Mutations in a minibinder against a ParB/Sulfiredoxin domain-containing protein

The target was a ParB/Sulfiredoxin domain-containing protein from Chitinophaga, possibly a single domain of it.

Target sequence: MEFEKADNTIHDDLIVKYTGKSIEELKSIIPKWAWGRNKSKLLDISQSVKEGRYAVKLVAPLSLMKLADFYEVDCSSLFTGEKLNDFRIARILDRWENKQFVDPPSINLSNNRKQIVFQDGRHRAKISFLLEYKEIPLAIDIDDLQEIVVLFKLAGTII

Starting binder sequence: MEIYTFKFRGVPFELYVPDNKDEKASLDIYLEDGQPMSLSAALKDDEERVEYLEDLVEELRKEGFKIDLADFLRGYRKAGPFSSSYNFFVHKED

Backbone model:
């Protein structure tokens, strides 16, 4: 196992790069989702999509903010001063500035079926809400799709 | 906070270790280009994922990290197989 202690200055520099931007500058970063014409850019969920495990829908990020459990992710501000949050946000933004794609966030229902939860993508969803993206692609576990759309009334444009 | 990078059986990880022992560390999985990934992308069977993670904890212990396996697996179960990060208590003696 190649085990290395990272140089913290690289992580700190990336955080400073993005926390130093105004909200207008941050909003000018064009999100690049691995969906639609760029579906071939799927990385993590690619095989599950091939197996029909998701229905992908365009949704307003506000709908996710109102309905999904973000667990320990603080969605009240983009950068919180907590190093791990700020680095994860900065890394996503840096990826988009470098013309790289990210998978849609993925959701299902909690075990007791009373809460929409993320499989992955809480920080991607947080960015989308706080930077006021109009719509984002959302991968919804096919087993929970009908209940999420109908009973939880997850609003959005069907893709 | 100390940050460690490594690969384990071809999967890249970053380990974030807080200075305060009462705070949880985060073990994050990333593609080499920096996109988060989940262990479910690499290993589809939960039994295989658990065995993989047990072996990973043993390798981290060899690097000097004090990790309670039960606590680590609780963090894995809480996050689930689709999460790109697991939270658990750790400290490095030295």
């Amino acid at each position: 196992m190649e085990f290395e202690k990272a140089d913290n200055t690289i992580h700190d520099d990336l955080i400073v790069k993005y926390t130093g931007k105004s909200i207008e500058e941050l909003k000018s970063i064009i999100p690049k989702w691995a969906w639609g014409r760029n579906k071939s850019k799927l990385l993590d969920i690619s095989q599950s999509v091939k197996e029909g495990r998701y229905a992908v829908k365009l949704v307003a990020p506000l709908s996710l903010m109102k309905l999904a459990d973000f667990y320990e992710v603080d969605c009240s501000s983009l950068f919180t001063g907590e190093k791990l949050n700020d680095f994860r946000i900065a890394r996503i933004l840096d990826r988009w500035e470098n013309k790289q794609f990210v998978d849609p966030p993925s959701i299902n229902l909690s075990n007791n079926r009373k809460q929409i939860v993320f499989q992955d993508g809480r920080h991607r969803a947080k960015i989308s809400f706080l930077l006021e993206y109009k719509e984002i692609p959302l991968a919804i576990d096919i087993d929970d799709l009908q209940e999420i759309v109908v009973l939880f009334k997850l609003a959005g444009t069907i893709i | 906070m100390e940050i460690y990078t490594f690969k384990f059986r071809g999967v890249p990880f970053e380990l974030y270790v807080p200075d305060n022992k009462d705070e949880k560390a985060s073990l994050d999985i990333y593609l080499e280009d920096g996109q988060p990934m989940s262990l479910s992308a690499a290993l589809k069977d939960d039994e295989e994922r658990v065995e993989y993670l047990e072996d990973l904890v043993e390798e981290l212990r060899k690097e000097g990290f004090k990790i309670d396996l039960a606590d680590f697996l609780r963090g894995y179960r809480k996050a689930g197989p689709f999460s790109s990060s697991y939270n658990f208590f750790v400290h490095k003696e030295d």

All structures and changes in binding described here were computed, not measured.

1. The binder bearing E63N was predicted to hold the target about as well as the starting design, which remained the baseline. In the binder's first helix, both glutamate and the shorter, neutral asparagine rested against target F3. That contact apparently did not require a negative charge.

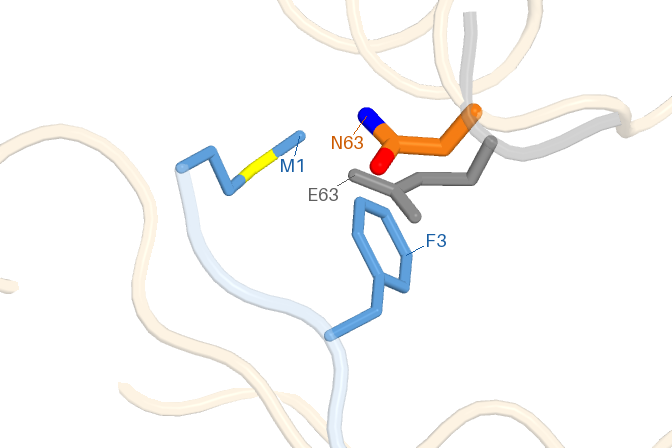
E63N near target M1 and F3, with the old side chain in gray, the new one in orange and target residues in blue. Throughout, dashed lines are the polar contacts of just the one model drawn; only those that persist from model to model count as bonds in the text.

2. Predicted affinity for the M1A, D33K variant fell sharply, and the baseline was kept. Binder M1 had touched target K83 and hydrogen-bonded through its backbone to target N8. Binder D33, in a loop, had made a salt bridge and a backbone hydrogen bond with target R95. The variant could not be placed reliably on the target. A lysine facing arginine may have been repelled, but the effects of the two mutations could not be separated.

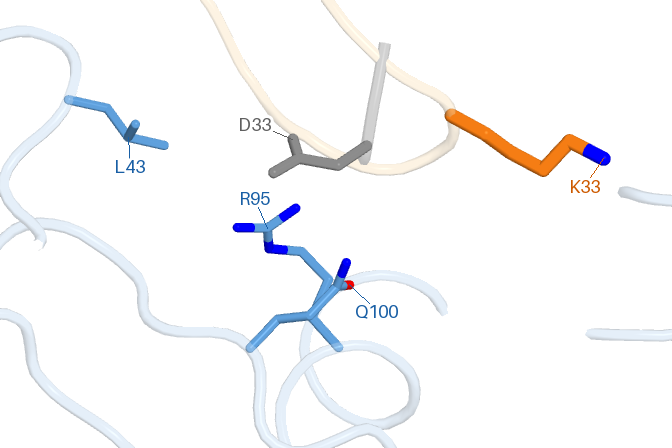
D33K with target L43, R95 and Q100.

3. The computed affinity of the M1Y variant came out roughly even with the baseline, and the mutation was not kept. Tyrosine preserved the backbone hydrogen bond to target N8 and lay against target L84 instead of K83. Elsewhere, binder Y16 reached target H11, while binder Y30 and S85 formed hydrogen bonds to target R91 and R88, respectively. The binder's N terminus thus accommodated a ring, with no net benefit.

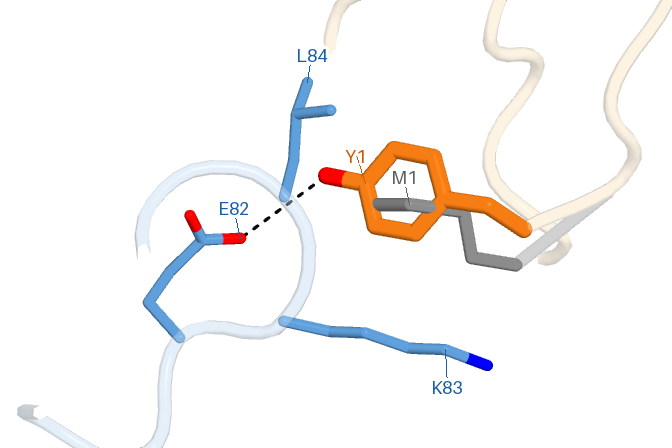
M1Y with target E82, K83 and L84.

4. With D28E, the binder ended up binding far worse in the prediction, leaving the baseline unchanged. D28, on the binder's third strand, had formed a salt bridge with the helical target residue R88, and no dependable binding arrangement emerged for the variant. Glutamate keeps the charge but adds a methylene group, so the site probably depended on the exact reach of the carboxylate.

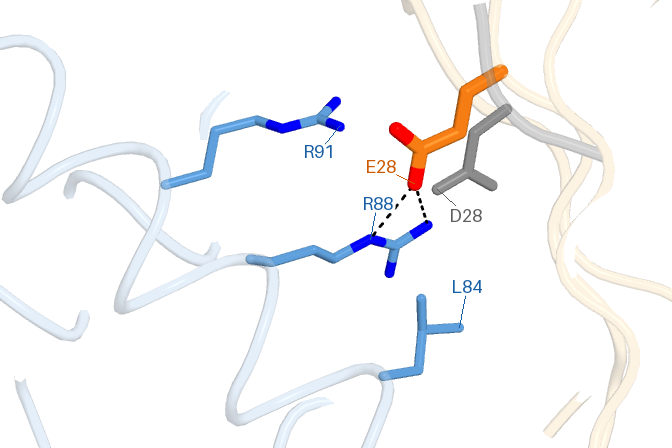
D28E with target L84, R88 and R91.

5. The binder carrying F82H was expected to bind better than the baseline, and replaced it. Both rings at this loop position lay against target Q119, and binder Y30 gained a hydrogen bond to target R91. A smaller, more polar ring may have suited the glutamine amide, although no new bond from histidine itself explained the improvement.

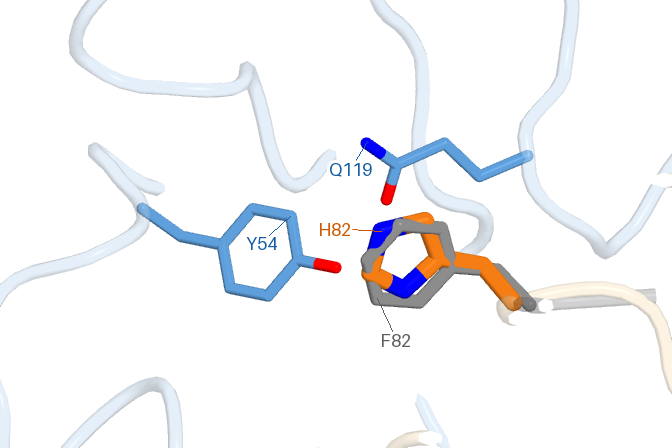
F82H with target Y54 and Q119.

6. Modelled affinity for the I3S variant went down, and the mutation was dropped. I3, on the binder's first strand, had paired backbone to backbone with target A6 while its side chain contacted target A6, N8 and H11. Serine kept the pairing and hydrogen-bonded to N8, but gave up the packing. The new polar bond seemingly did not make up for the lost nonpolar surface.

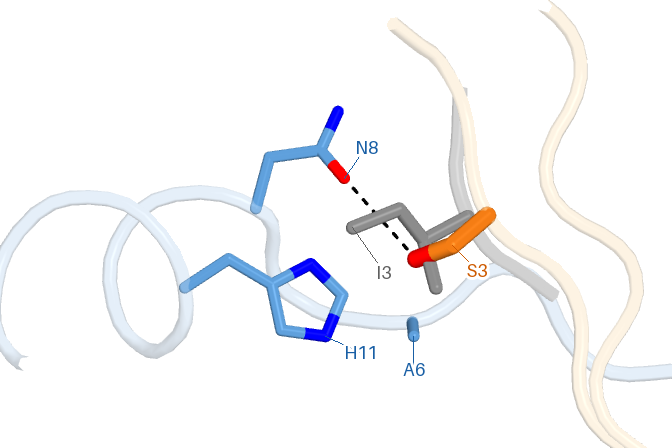
I3S with target A6, N8 and H11.

7. The predicted affinity of the M37Y, S85E variant came out ahead, making it the new baseline. At binder loop position 37, tyrosine covered target L43 as well as the D44 that methionine had contacted. On the fourth strand, serine had only grazed target R88, whereas the longer, acidic glutamate lay along it and formed a salt bridge. Binder S84 gained a backbone hydrogen bond to target D120, while the bond from binder Y30 to target R91 and the salt bridge from binder K44 to target E51 disappeared. Either mutation, or both, could have produced the gain.

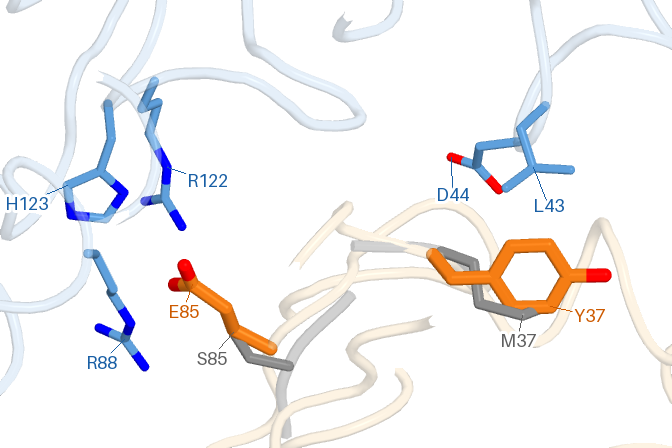
S85E and M37Y with target L43, D44, R88, R122 and H123.

8. As for Y16F, the binder was predicted to bind better, and this variant became the baseline. On the binder's second strand, tyrosine had contacted target L84 in the preceding baseline, whereas phenylalanine met both L84 and F87. Binder P36 also came against target R124. Removing the hydroxyl probably let the ring settle more closely into this hydrophobic patch.

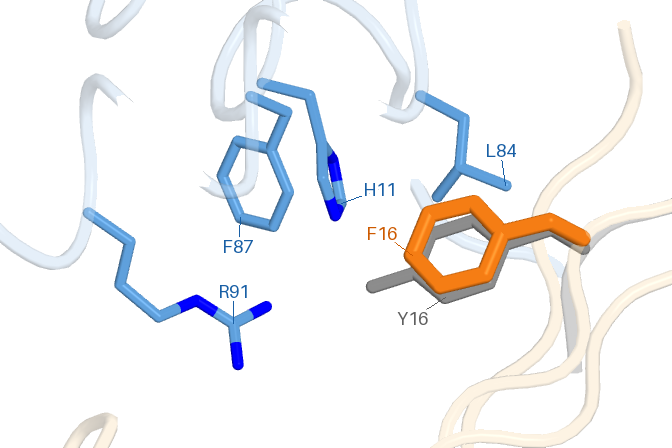
Y16F with target H11, L84, F87 and R91.

9. The binder bearing E32R held the target far more weakly than the baseline in the model and was set aside. This loop glutamate had made no consistent target contact, and arginine only brushed target L43 and R95. Binder P36 left target R124, and binder S84 lost its backbone bond to target D120. Reversing the charge near R95 may have been unfavorable even without a direct contact to break.

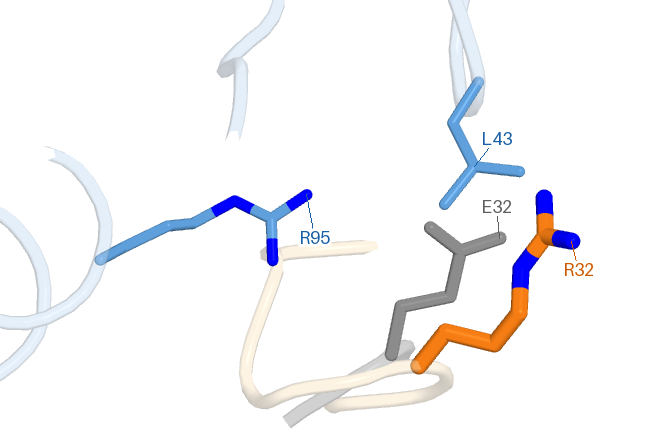
E32R with target L43 and R95.

10. Predicted affinity for the E14L variant declined, so the baseline stood. E14, on the binder's second strand, had formed a salt bridge with target R91. Leucine made only marginal contact with target F87 and R91, suggesting that it supplied too little packing to replace the charge pair.

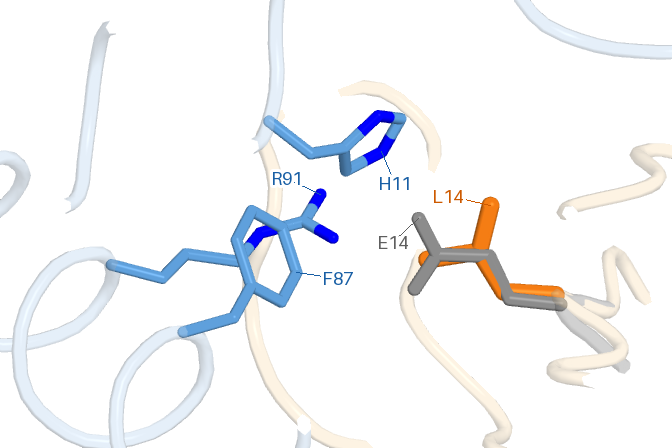
E14L with target H11, F87 and R91.

11. The modelled affinity of the T5K, Y37M variant came out far behind the baseline, and neither mutation was kept. On the binder's first strand, lysine retained threonine's backbone pairing with target E4 and added contact with target A6. Methionine at binder position 37 scarcely reached target D44, against which tyrosine had rested. Binder E85 and N87 gained hydrogen bonds to target H123 and E72, respectively, and binder P36 left target R124. Losing the ring or adding a positive charge could have been responsible, but the contacts did not account for so large a drop.

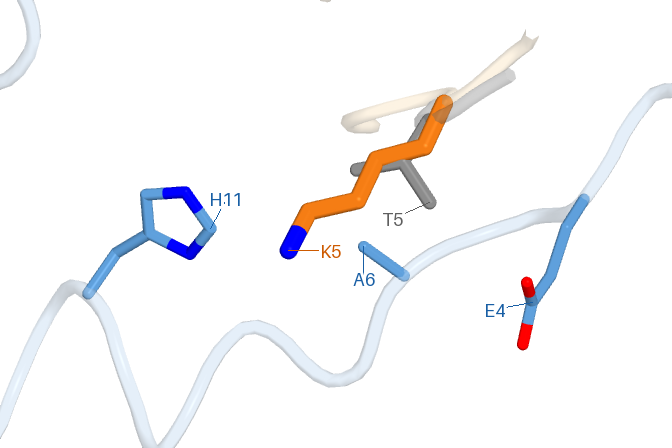
T5K with target E4, A6 and H11.

12. With Y30L, the binder was computed to bind worse, and tyrosine was retained. Both side chains, on the binder's third strand, contacted target R91. The variant regained the salt bridge from binder K44 to target E51, but binder I3 and P36 lost touch with target N8 and R124, respectively. An aromatic face may have suited the arginine's flat, charged group better than a branched aliphatic chain did.

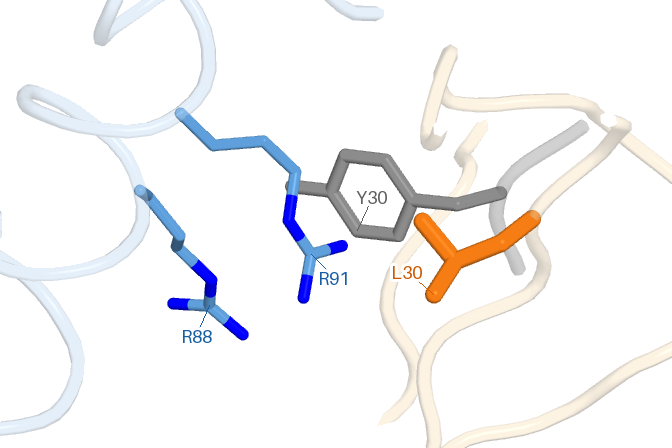
Y30L with target R88 and R91.

13. The binder carrying T5L and L31A was predicted to bind more tightly than the baseline and took its place. Leucine at position 5 kept the backbone pairing with target E4 and added nonpolar contact with target A6. In the binder loop, A31 sat against target L43, where L31 had made no lasting contact in the baseline. Binder P36 again left target R124, so that contact appeared dispensable. Neither mutation could be credited alone, and contact with A6 had also occurred in the much poorer variant containing T5K.

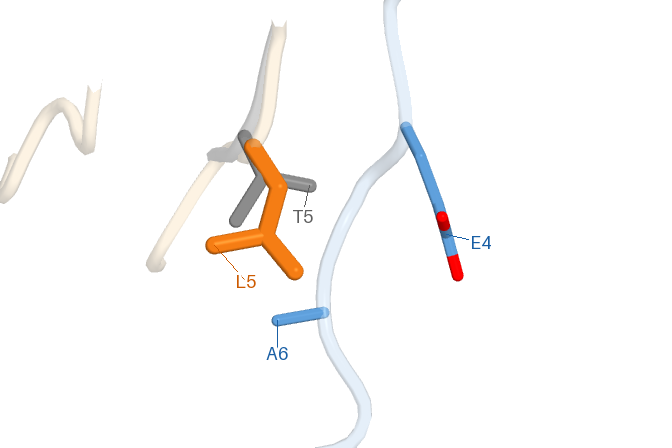
T5L with target E4 and A6.

14. Expected affinity for the F6L, Y37M variant went down, and the baseline was retained. On the binder's first strand, leucine contacted target M1 and F3, as phenylalanine had. Methionine at binder position 37 hardly met target D44, whereas tyrosine had covered both L43 and D44. Binder A31 also lost target L43, although binder K7 gained backbone pairing and packing with target E2. Both variants containing Y37M had thus fared worse, which pointed toward tyrosine without isolating its effect.

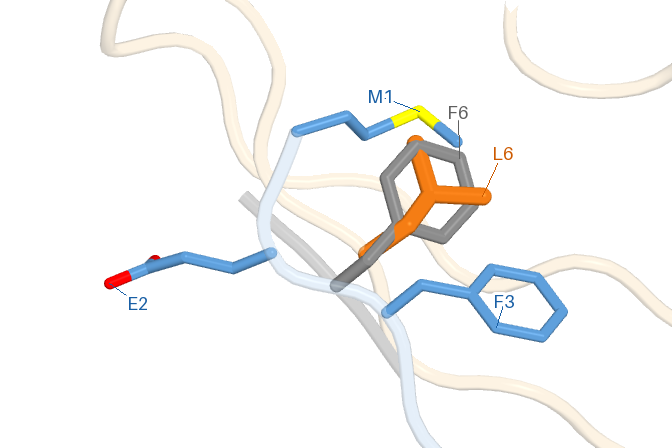
F6L with target M1, E2 and F3.

15. The predicted affinity of the Q35E variant came out well behind, by a large margin, and glutamine stayed. In the binder loop, Q35 had lain against target L43 and R95 and hydrogen-bonded to the backbone of target D103. Glutamate kept only a faint contact with L43. Binder A31 also lost L43, and binder D33 lost its salt bridge and backbone bond to R95. Glutamate cannot donate a hydrogen bond as the amide can, and it may have been repelled by D103, unsettling the surrounding loop.

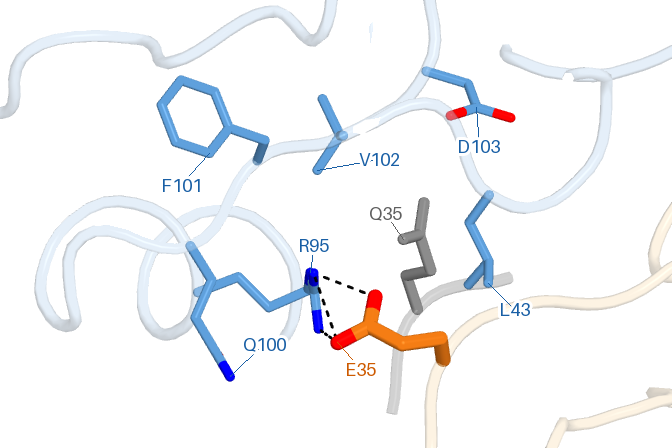
Q35E with target L43, R95 and Q100 through D103.

16. As for E2Y together with I3Y, the binder was predicted to bind worse, and both were dropped. Binder Y2 still contacted target K5 but lacked the glutamate's salt bridge. Binder Y3 kept the backbone pairing with target A6, while its side chain met target N8 and H11 instead of A6 and H11. Binder K7 gained backbone pairing with target E2. The lost charge pair was a plausible cause, though a poor fit of the larger ring at position 3 could not be excluded.

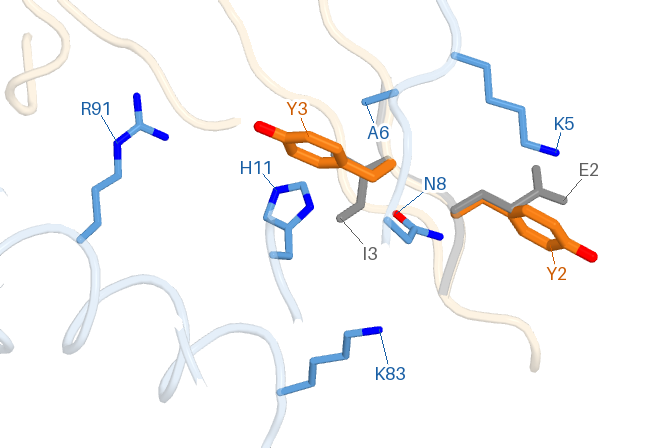
I3Y and E2Y with target K5, A6, N8, H11, K83 and R91.

17. The binder bearing E14A was modelled as binding far worse than the baseline and was not adopted. In this baseline, binder E14 both hydrogen-bonded to target H11 and formed a salt bridge with target R91. Alanine made no persistent target contact, and binder S84 lost its backbone bond to target D120. Together with E14L, this suggested that the position needed its carboxylate.

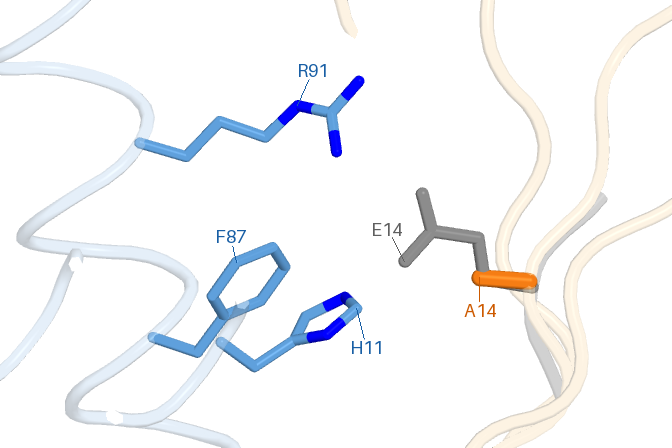
E14A with target H11, F87 and R91.

The best design overall was variant 13, which carried T5L, Y16F, L31A, M37Y, F82H and S85E. It was predicted to bind far better than the starting design, and its interface was modelled with confidence.

Final binder sequence: MEIYLFKFRGVPFELFVPDNKDEKASLDIYAEDGQPYSLSAALKDDEERVEYLEDLVEELRKEGFKIDLADFLRGYRKAGPHSSEYNFFVHKED

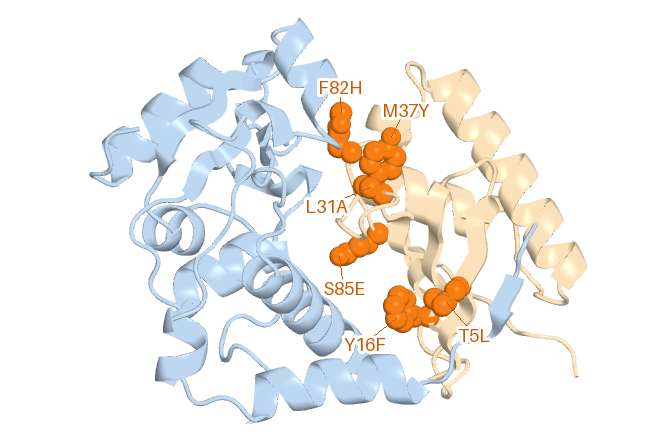
The final complex, with the target in pale blue, the binder in pale orange and side chains that differ from the start as orange spheres.

Against this target, the predictions favored acidic binder residues facing its helical arginines: E14 at R91, D28 at R88 and D33 at R95, with E85 also reaching R88. They further favored an amide at binder position 35 for the backbone of target D103, an aromatic Y30 against target R91, phenylalanine at 16 against target L84 and F87, and histidine at 82 beside target Q119.

The binder's first strand paired with the backbone of target E4 and A6, and the predictions preferred isoleucine to serine at position 3. Binder E2 at target K5, L5 at target A6, and A31 and Y37 at target L43 belonged to the best design, but their support, like that for D33 and E85, came only from paired mutations. Binder positions 1 and 63 each tolerated a substitution made alone. The predictions argued against removing the acid at 14, lengthening the one at 28, making position 35 acidic, or placing positive charge in the binder loop beside target R95.